The target is a YCII-related domain-containing protein from Caulobacter.

Target sequence: MLYAILCYNDQDLVAGWTKAQDDAVMANLSVVHDRLYAEGKLGPAGRLGFTGSAKTLVKGQEPPVVMDGPYAETKEAMLGFYIIDCASMGEALDVARALGEANPTGAYEIRPLSLYLQGVAVGDQVPQAAE

Starting minibinder: MKLLESILLGEAKVDGNYYQVFGYKLKDDDGKIIYKLKISLPYKYDYDMKDVDSEEEAKKFVDKYLNEEELKKLYEFMKR

Backbone model:
């Protein structure tokens, strides 16, 4: 079953990390990512730009309105996501705990996917060299 | 620190890889303005980060690095 892990954090905190702090978080996350990948559990994942780089298209009129910034202002913003293949919500929570040990601030919101369209691979990259 | 601004400074596609450079403007506790850059590494879940001294330095860095020649160098260096 597929679960989304929605990653929330304080933008001031994350943006304020030194290079050394950021590198340490990324290295710790990479350990978890590599394990999930090896187990066939890691689907698409990404980090988002901070909300200042966002645009919001508001539907419901013709033409739709485009506004600067995120749709909703929040203390902690959604800054990333994972799609994971787990047997249960309990397993998805264990994955989120491991990610949280590697990146301990903020919160993870875990939701099962009710509909999934895989689509095509986008943003094509050279396959991992360690095949 | 206080995040004042976050903007996509530029993007490029080289050999099927998409690269993005985000610029951050921050204010430290003393009120000093700090600029940071993040360059996405599309072939792995990671990015490179660089501090710069000004908005002008940020634009010069992007102009220098966000091109085919420099991005190919980065790819070959990071690929092992």
């Amino acid at each position: 079953m597929l679960y989304a892990i929605l990653c929330y954090n304080d933008q001031d905190l994350v943006a304020g990390w030194t290079k050394a702090q950021d590198d340490a978080v990324m290295a710790n996350l990479s350990v978890v990512h590599d394990r999930l990948y090896a187990e066939g559990k890691l689907g698409p994942a990404g980090r988002l730009g901070f909300t200042g780089s966002a645009k919001t298209l508001v539907k419901g009129q013709e033409p739709p309105v485009v506004m600067d910034g995120p749709y909703a202002e929040t203390k902690e913003a959604m800054l990333g996501f994972y799609i994971i293949d787990c047997a249960s919500m309990g397993e998805a929570l264990d994955v989120a705990r491991a990610l949280g040990e590697a990146n301990p601030t903020g919160a993870y919101e875990i939701r099962p996917l009710s509909l999934y369209l895989q689509g095509v691979a986008v943003g094509d990259q050279v396959p991992q060299a360690a095949e | 620190m206080k995040l004042l601004e976050s903007i996509l400074l530029g993007e490029a596609k080289v050999d099927g890889n998409y690269y993005q450079v985000f610029g951050y403007k921050l204010k430290d506790d003393d009120g000093k303005i700090i600029y940071k850059l993040k360059i996405s590494l599309p072939y792995k879940y990671d990015y490179d980060m660089k501090d710069v001294d000004s908005e002008e330095e940020a634009k010069k860095f992007v102009d220098k690095y966000l091109n085919e020649e420099e991005l190919k160098k980065l790819y070959e260096f990071m690929k092992r």

Every structure here, and every gain, loss or lack of change in binding, is computed rather than measured.

The first trial makes Q20N in the binder's second strand. The starting design has no reliable placement on the target, so Q20 has no contacts to describe. The mutation is predicted to strengthen binding greatly, and this design becomes the template, the basis for further mutations. N20 makes no consistent contact with the target, so its contacts do not explain the gain.

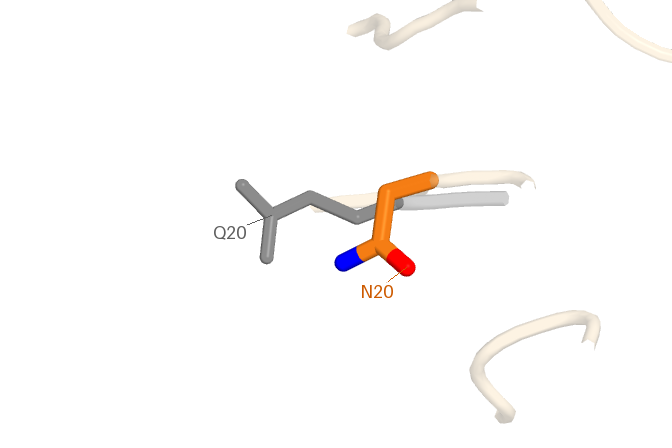
Q20N, with the old side chain gray and the new one orange; target residues, blue in other close-ups, are too distant to appear. Each close-up shows one of several predicted models, with close polar atoms joined by dashes; the text follows the consensus of the predictions, so the two can differ.

On the same strand, F22G removes a ring that rests on the target's G49. The variant is expected to be a much weaker binder and is dropped. It has no dependable bound position. Glycine probably both uncovers that patch of the target and loosens the binder's strand.

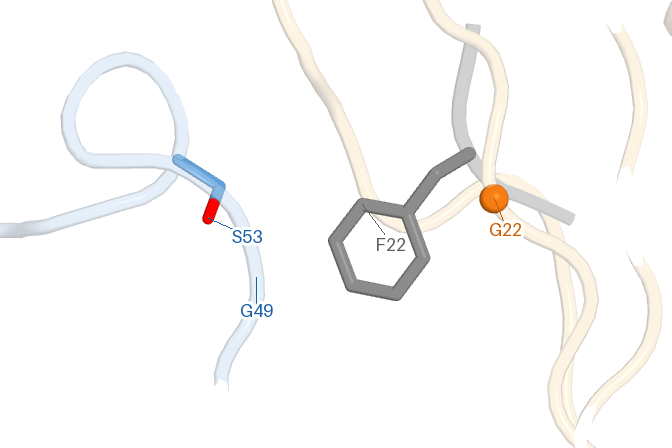
F22G beside the target's G49 and S53.

L26R replaces a second-strand leucine lying against the target's A15. This is a far poorer predicted binder, and the template stays. The variant cannot be placed reliably, perhaps because a long, charged side chain is a bad match for alanine's methyl group.

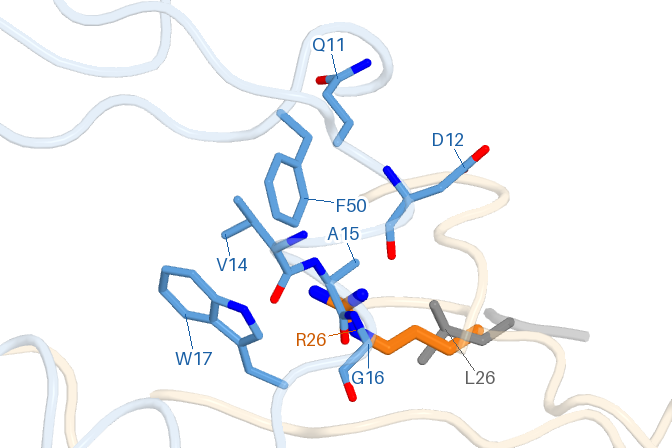
L26R laid onto the template's pose, near target residues including A15, G16 and F50.

The next trial pairs two loop mutations, L41N and N67S, at positions without steady contact with the target. Together they are predicted to strengthen binding, and both enter the template. Neither new residue engages the target, but the interface shifts. The binder's S6 trades a backbone hydrogen bond with target S53 for a bond to the backbone of G52. Binder Y47 gains contact with target K19 and a hydrogen bond to D23, while binder Y18 loses some contacts. The benefit looks indirect and cannot be assigned to either mutation.

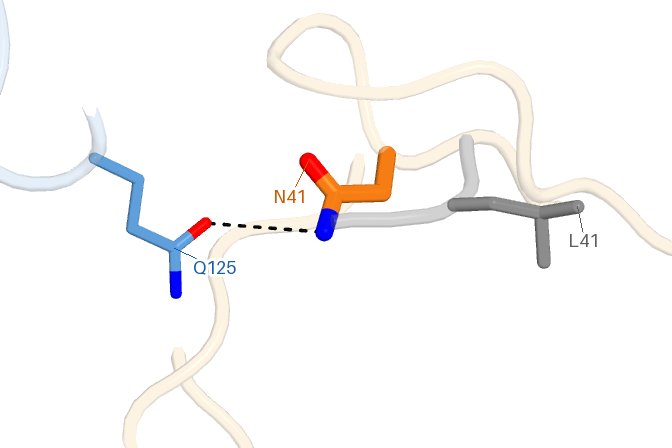
L41N with the target's Q125.

Y43R changes a loop tyrosine that sits against the target's G123. Predicted binding is about the same, so tyrosine stays. The arginine only grazes target residues G123 to Q125, and binder Y47 loses its bond to target D23. Close packing at position 43 seems dispensable.

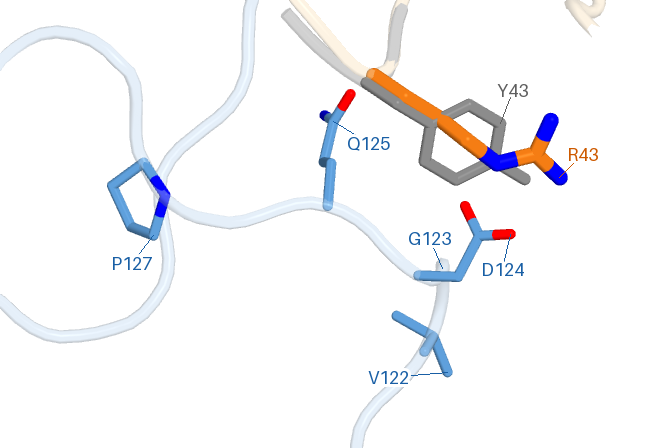
Y43R near the target's V122 to Q125 and P127.

M1R and L3F come together at the start of the chain. M1 touches the target's G16, while L3 nestles among Q11, A15 and F50 and hydrogen-bonds through its backbone to D12. The pair is predicted to weaken binding sharply and is discarded. Yet R1 bonds to the backbone of target G16, and F3 keeps all of leucine's partners. The contacts do not explain the drop, and either mutation could be responsible.

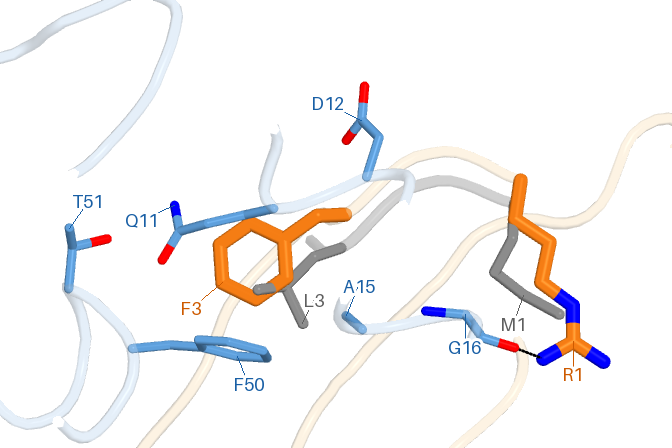
M1R and L3F with the target's Q11, D12, A15, G16, F50 and T51.

N41E puts a negative charge at a loop position that stands clear of the target. Binding is expected to be much the same, and N41 remains. Although binder Y47 picks up contact with target D22, the glutamate finds no lasting partner, which may be why its charge matters little.

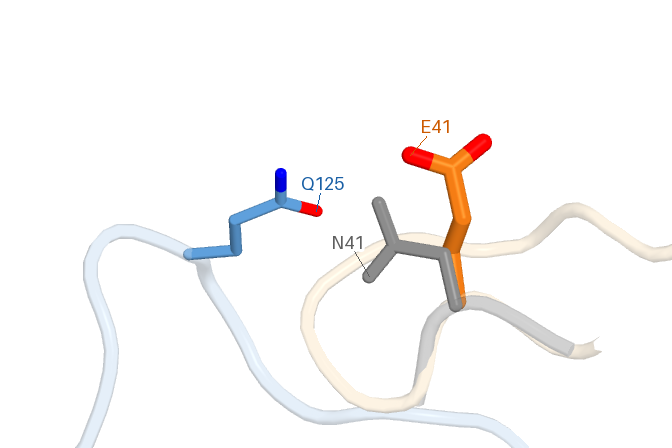
N41E with the target's Q125.

L3K changes only the first-strand leucine that meets the target's Q11, A15 and F50. The result is a much poorer predicted binder, so leucine is retained. No convincing complex emerges. A likely reason is the cost of pulling lysine's charge out of water and setting it beside nonpolar alanine and phenylalanine.

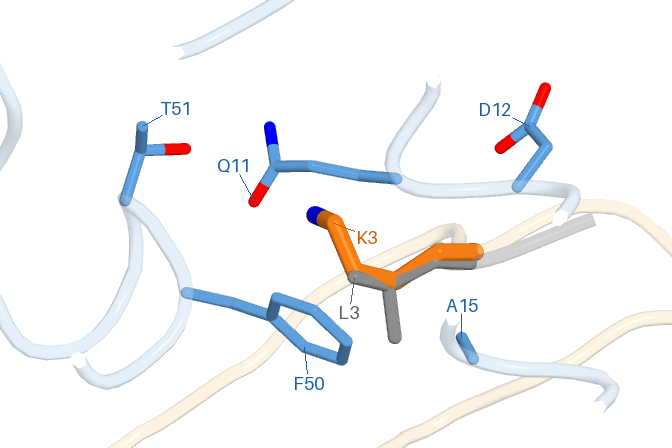
L3K among the target's Q11, D12, A15, F50 and T51.

L3Y revisits that leucine, together with K36H, which replaces a third-strand lysine hydrogen-bonded to the target backbone at A15 and W17. Predicted binding hardly moves, and neither is kept. Y3 still meets target Q11 and F50 and adds a bond to the G52 backbone, but leaves A15. H36 loses lysine's bonds, while binder Y45 gains bonds to target D22 and the D23 backbone. Gains and losses may cancel, and position 3 can apparently hold a ring in some settings.

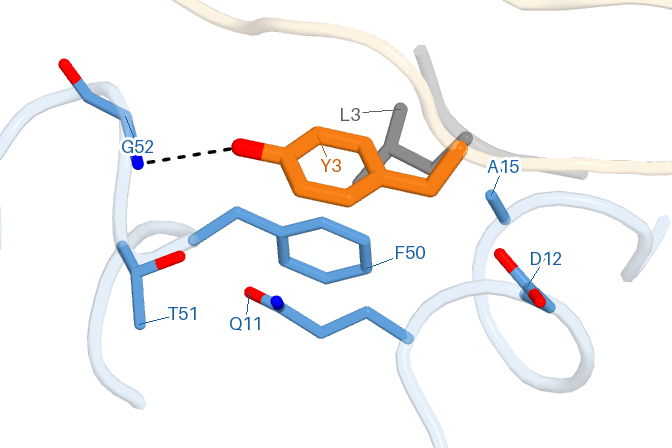
L3Y with target residues including Q11, F50 and G52.

Y18T and F22Y alter two second-strand rings, the first touching the target's D124 and the second G49 and S53. The pair is predicted to leave binding about level, and the template is unchanged. Both new residues only brush those partners, while binder Y45 gains contact with target D23. Set beside F22G, this suggests that keeping a substantial side chain at position 22 matters more than its exact fit.

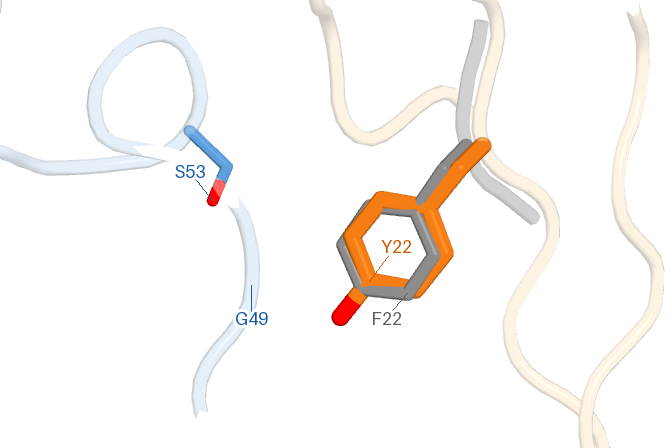
F22Y beside the target's G49 and S53.

S6H enlarges a first-strand serine that touches the target's F50 and hydrogen-bonds to the backbone of G52. This design is expected to be a weaker binder and is set aside. Histidine lies against target G49 and F50, and the G52 bond gives way to a backbone bond with S53. Binder L3 and F22 lose contact with target Q11 and G49, respectively. The ring probably crowds a spot that suits a small polar group.

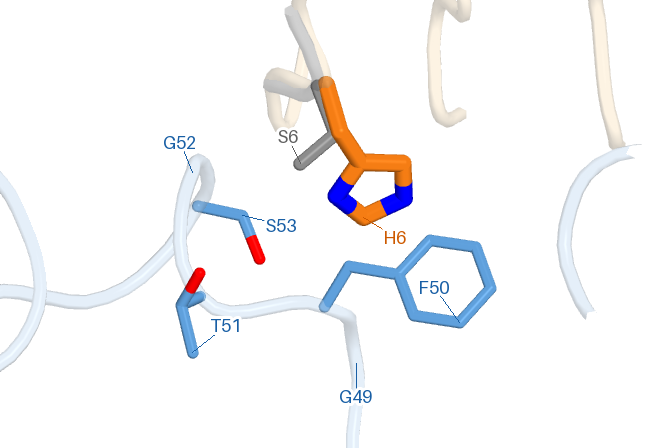
S6H along the target's G49 to S53.

Y43W offers a larger ring at the loop position touching the target's G123. It makes no real difference to predicted binding and is not adopted. Tryptophan reaches target V122 as well, though binder Y47 loses its bond to target D23. With arginine also tolerated, this position appears to have little influence.

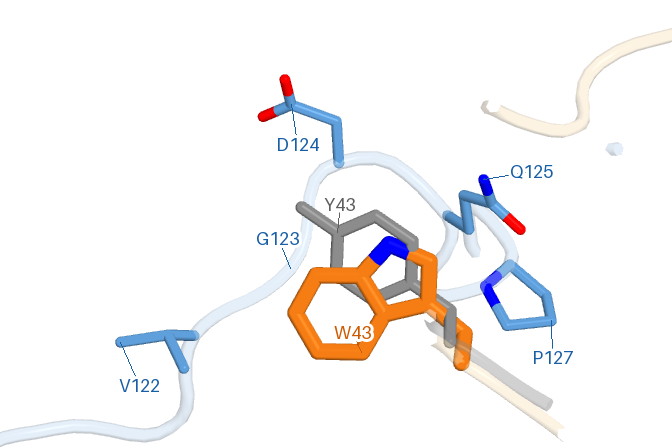
Y43W near the target's V122 to Q125 and P127.

K36R keeps the positive charge of the lysine that bonds to the target backbone at A15 and W17. It is predicted to strengthen binding and joins the template. Arginine retains only the A15 bond, but binder Y45 now rests on target D22 and hydrogen-bonds to it and to the D23 backbone. Binder L26, Y47 and M49 give up some contacts. The gain may come from a reseating that favors Y45, although similar bonds brought no net benefit in the L3Y and K36H design.

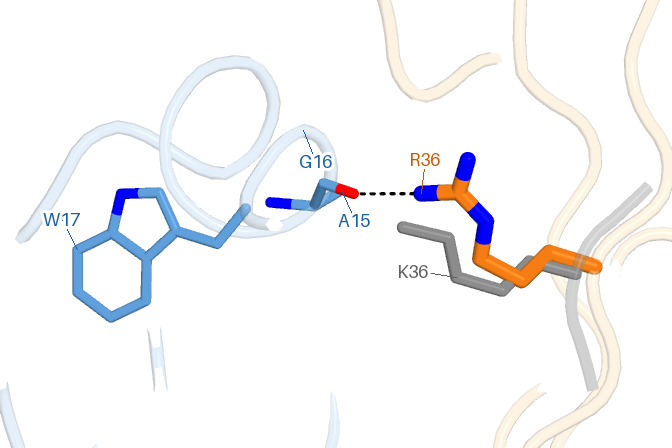
K36R beside the target's A15, G16 and W17.

In the fourth strand, Y47W replaces a tyrosine that lies against the target's K19 and D22 and hydrogen-bonds to D22. A poorer predicted binder results, so tyrosine stays. Tryptophan preserves the packing but not the bond, and new contacts from binder M49 do not make up the difference. Tyrosine's hydroxyl, a good partner for aspartate, is probably what is missed.

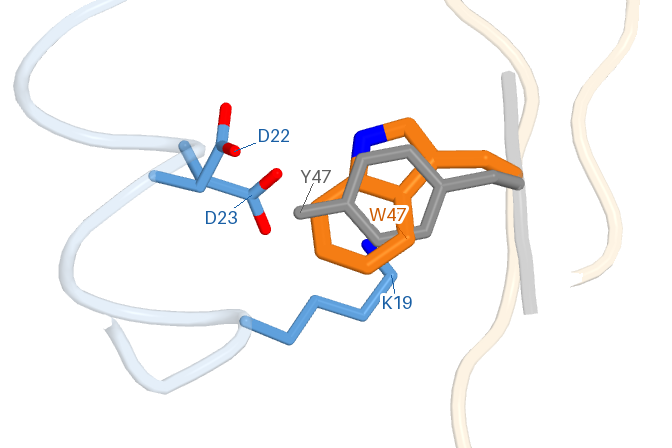
Y47W with the target's K19, D22 and D23.

Y18Q and L26F change a tyrosine now touching the target's V126 and a leucine that only skims A15. The combination is predicted to weaken binding and is dropped. Q18 has no stable partner. F26 presses against target A15, but binder M1, K2 and L3 lose contact with target G16, D12 and Q11, respectively. The larger ring may push the start of the chain away, though the two mutations' effects cannot be separated.

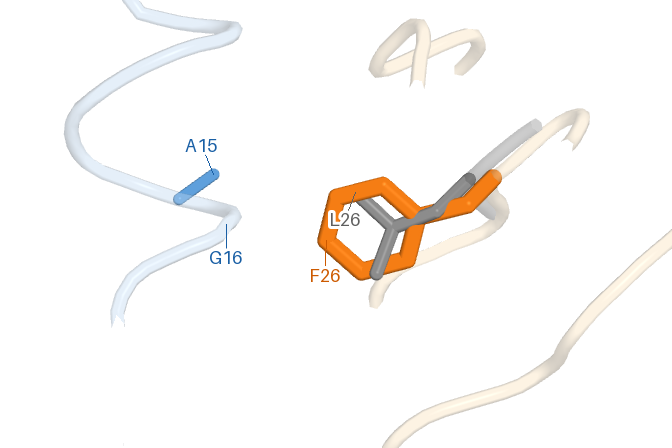
L26F beside the target's A15 and G16.

K2R swaps one positive side chain for another against the target's D12. The variant is expected to bind about as well as the template, which keeps lysine. Arginine holds the same contact, suggesting that either residue suits this acidic neighbor.

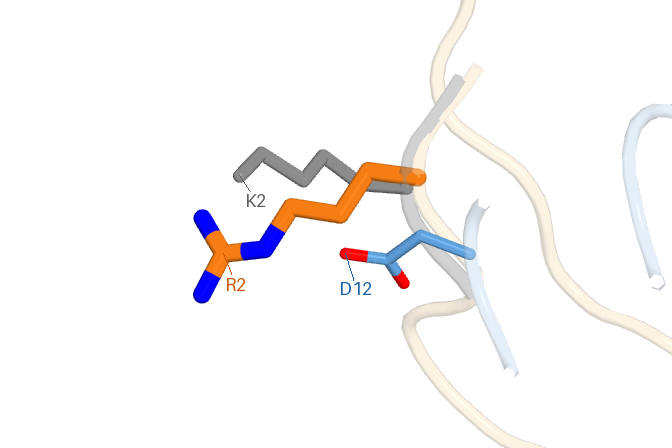
K2R with the target's D12.

Y18F and Y24F remove the hydroxyls from tyrosines resting on the target's V126 and F50, respectively. Predicted binding is essentially unchanged, and neither is carried forward. F24 stays on target F50, while F18 loses its contact. The ring seems sufficient at position 24, and the V126 contact looks expendable.

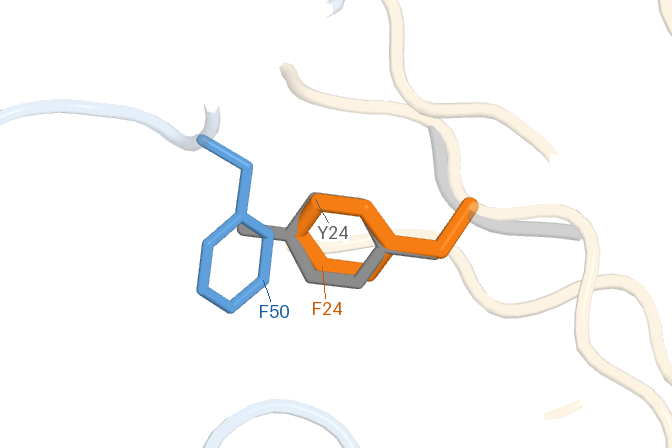
Y24F with the target's F50.

I7T changes a first-strand isoleucine in glancing contact with the target's G52 and S53. The predicted effect is neutral, so the template stands. Threonine makes the same light contact and, being branched like isoleucine, probably suits the strand as well.

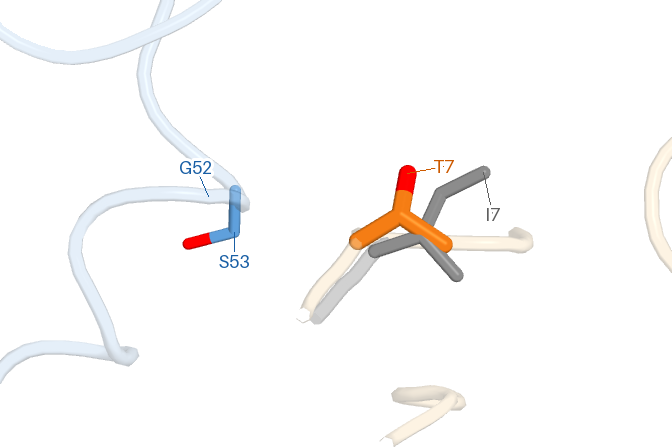
I7T near the target's G52 and S53.

The best design overall carries Q20N, K36R, L41N and N67S. It is expected to be a far stronger binder than the starting design, and its interface is modelled with confidence.

Final sequence: MKLLESILLGEAKVDGNYYNVFGYKLKDDDGKIIYRLKISNPYKYDYDMKDVDSEEEAKKFVDKYLSEEELKKLYEFMKR

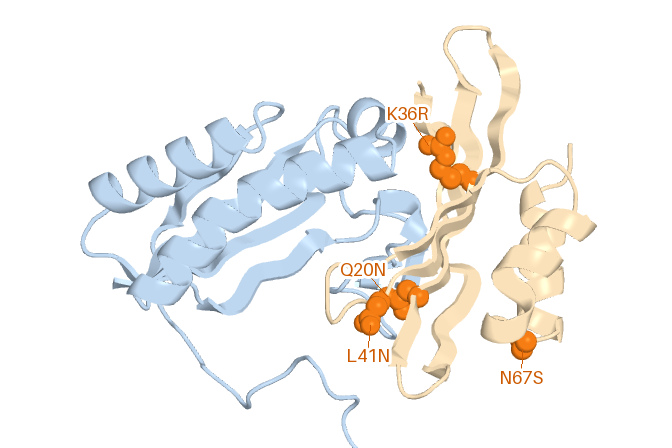
The final complex, with the target pale blue, the binder pale orange and the mutated side chains as orange spheres.

The predictions favor a binder that covers the target's F50 and its surroundings with uncharged side chains: leucine at binder position 3, a small serine at 6 that bonds to the target's G52 backbone, and aromatic rings at 22 and 24. At the target's acidic D22 and D23, they favor tyrosines at binder positions 45 and 47, which both pack and form hydrogen bonds. Arginine is preferred to lysine at 36, facing the backbone of target A15.

The changes to avoid are a positive charge at binder position 3 or 26, glycine at 22, a bulky histidine at 6 and tryptophan at 47. Positions 2, 7 and 43 tolerate the substitutions tried. Residues outside the interface deserve attention too: N20, N41 and S67 all arrive with gains in predicted binding, yet none consistently touches the target.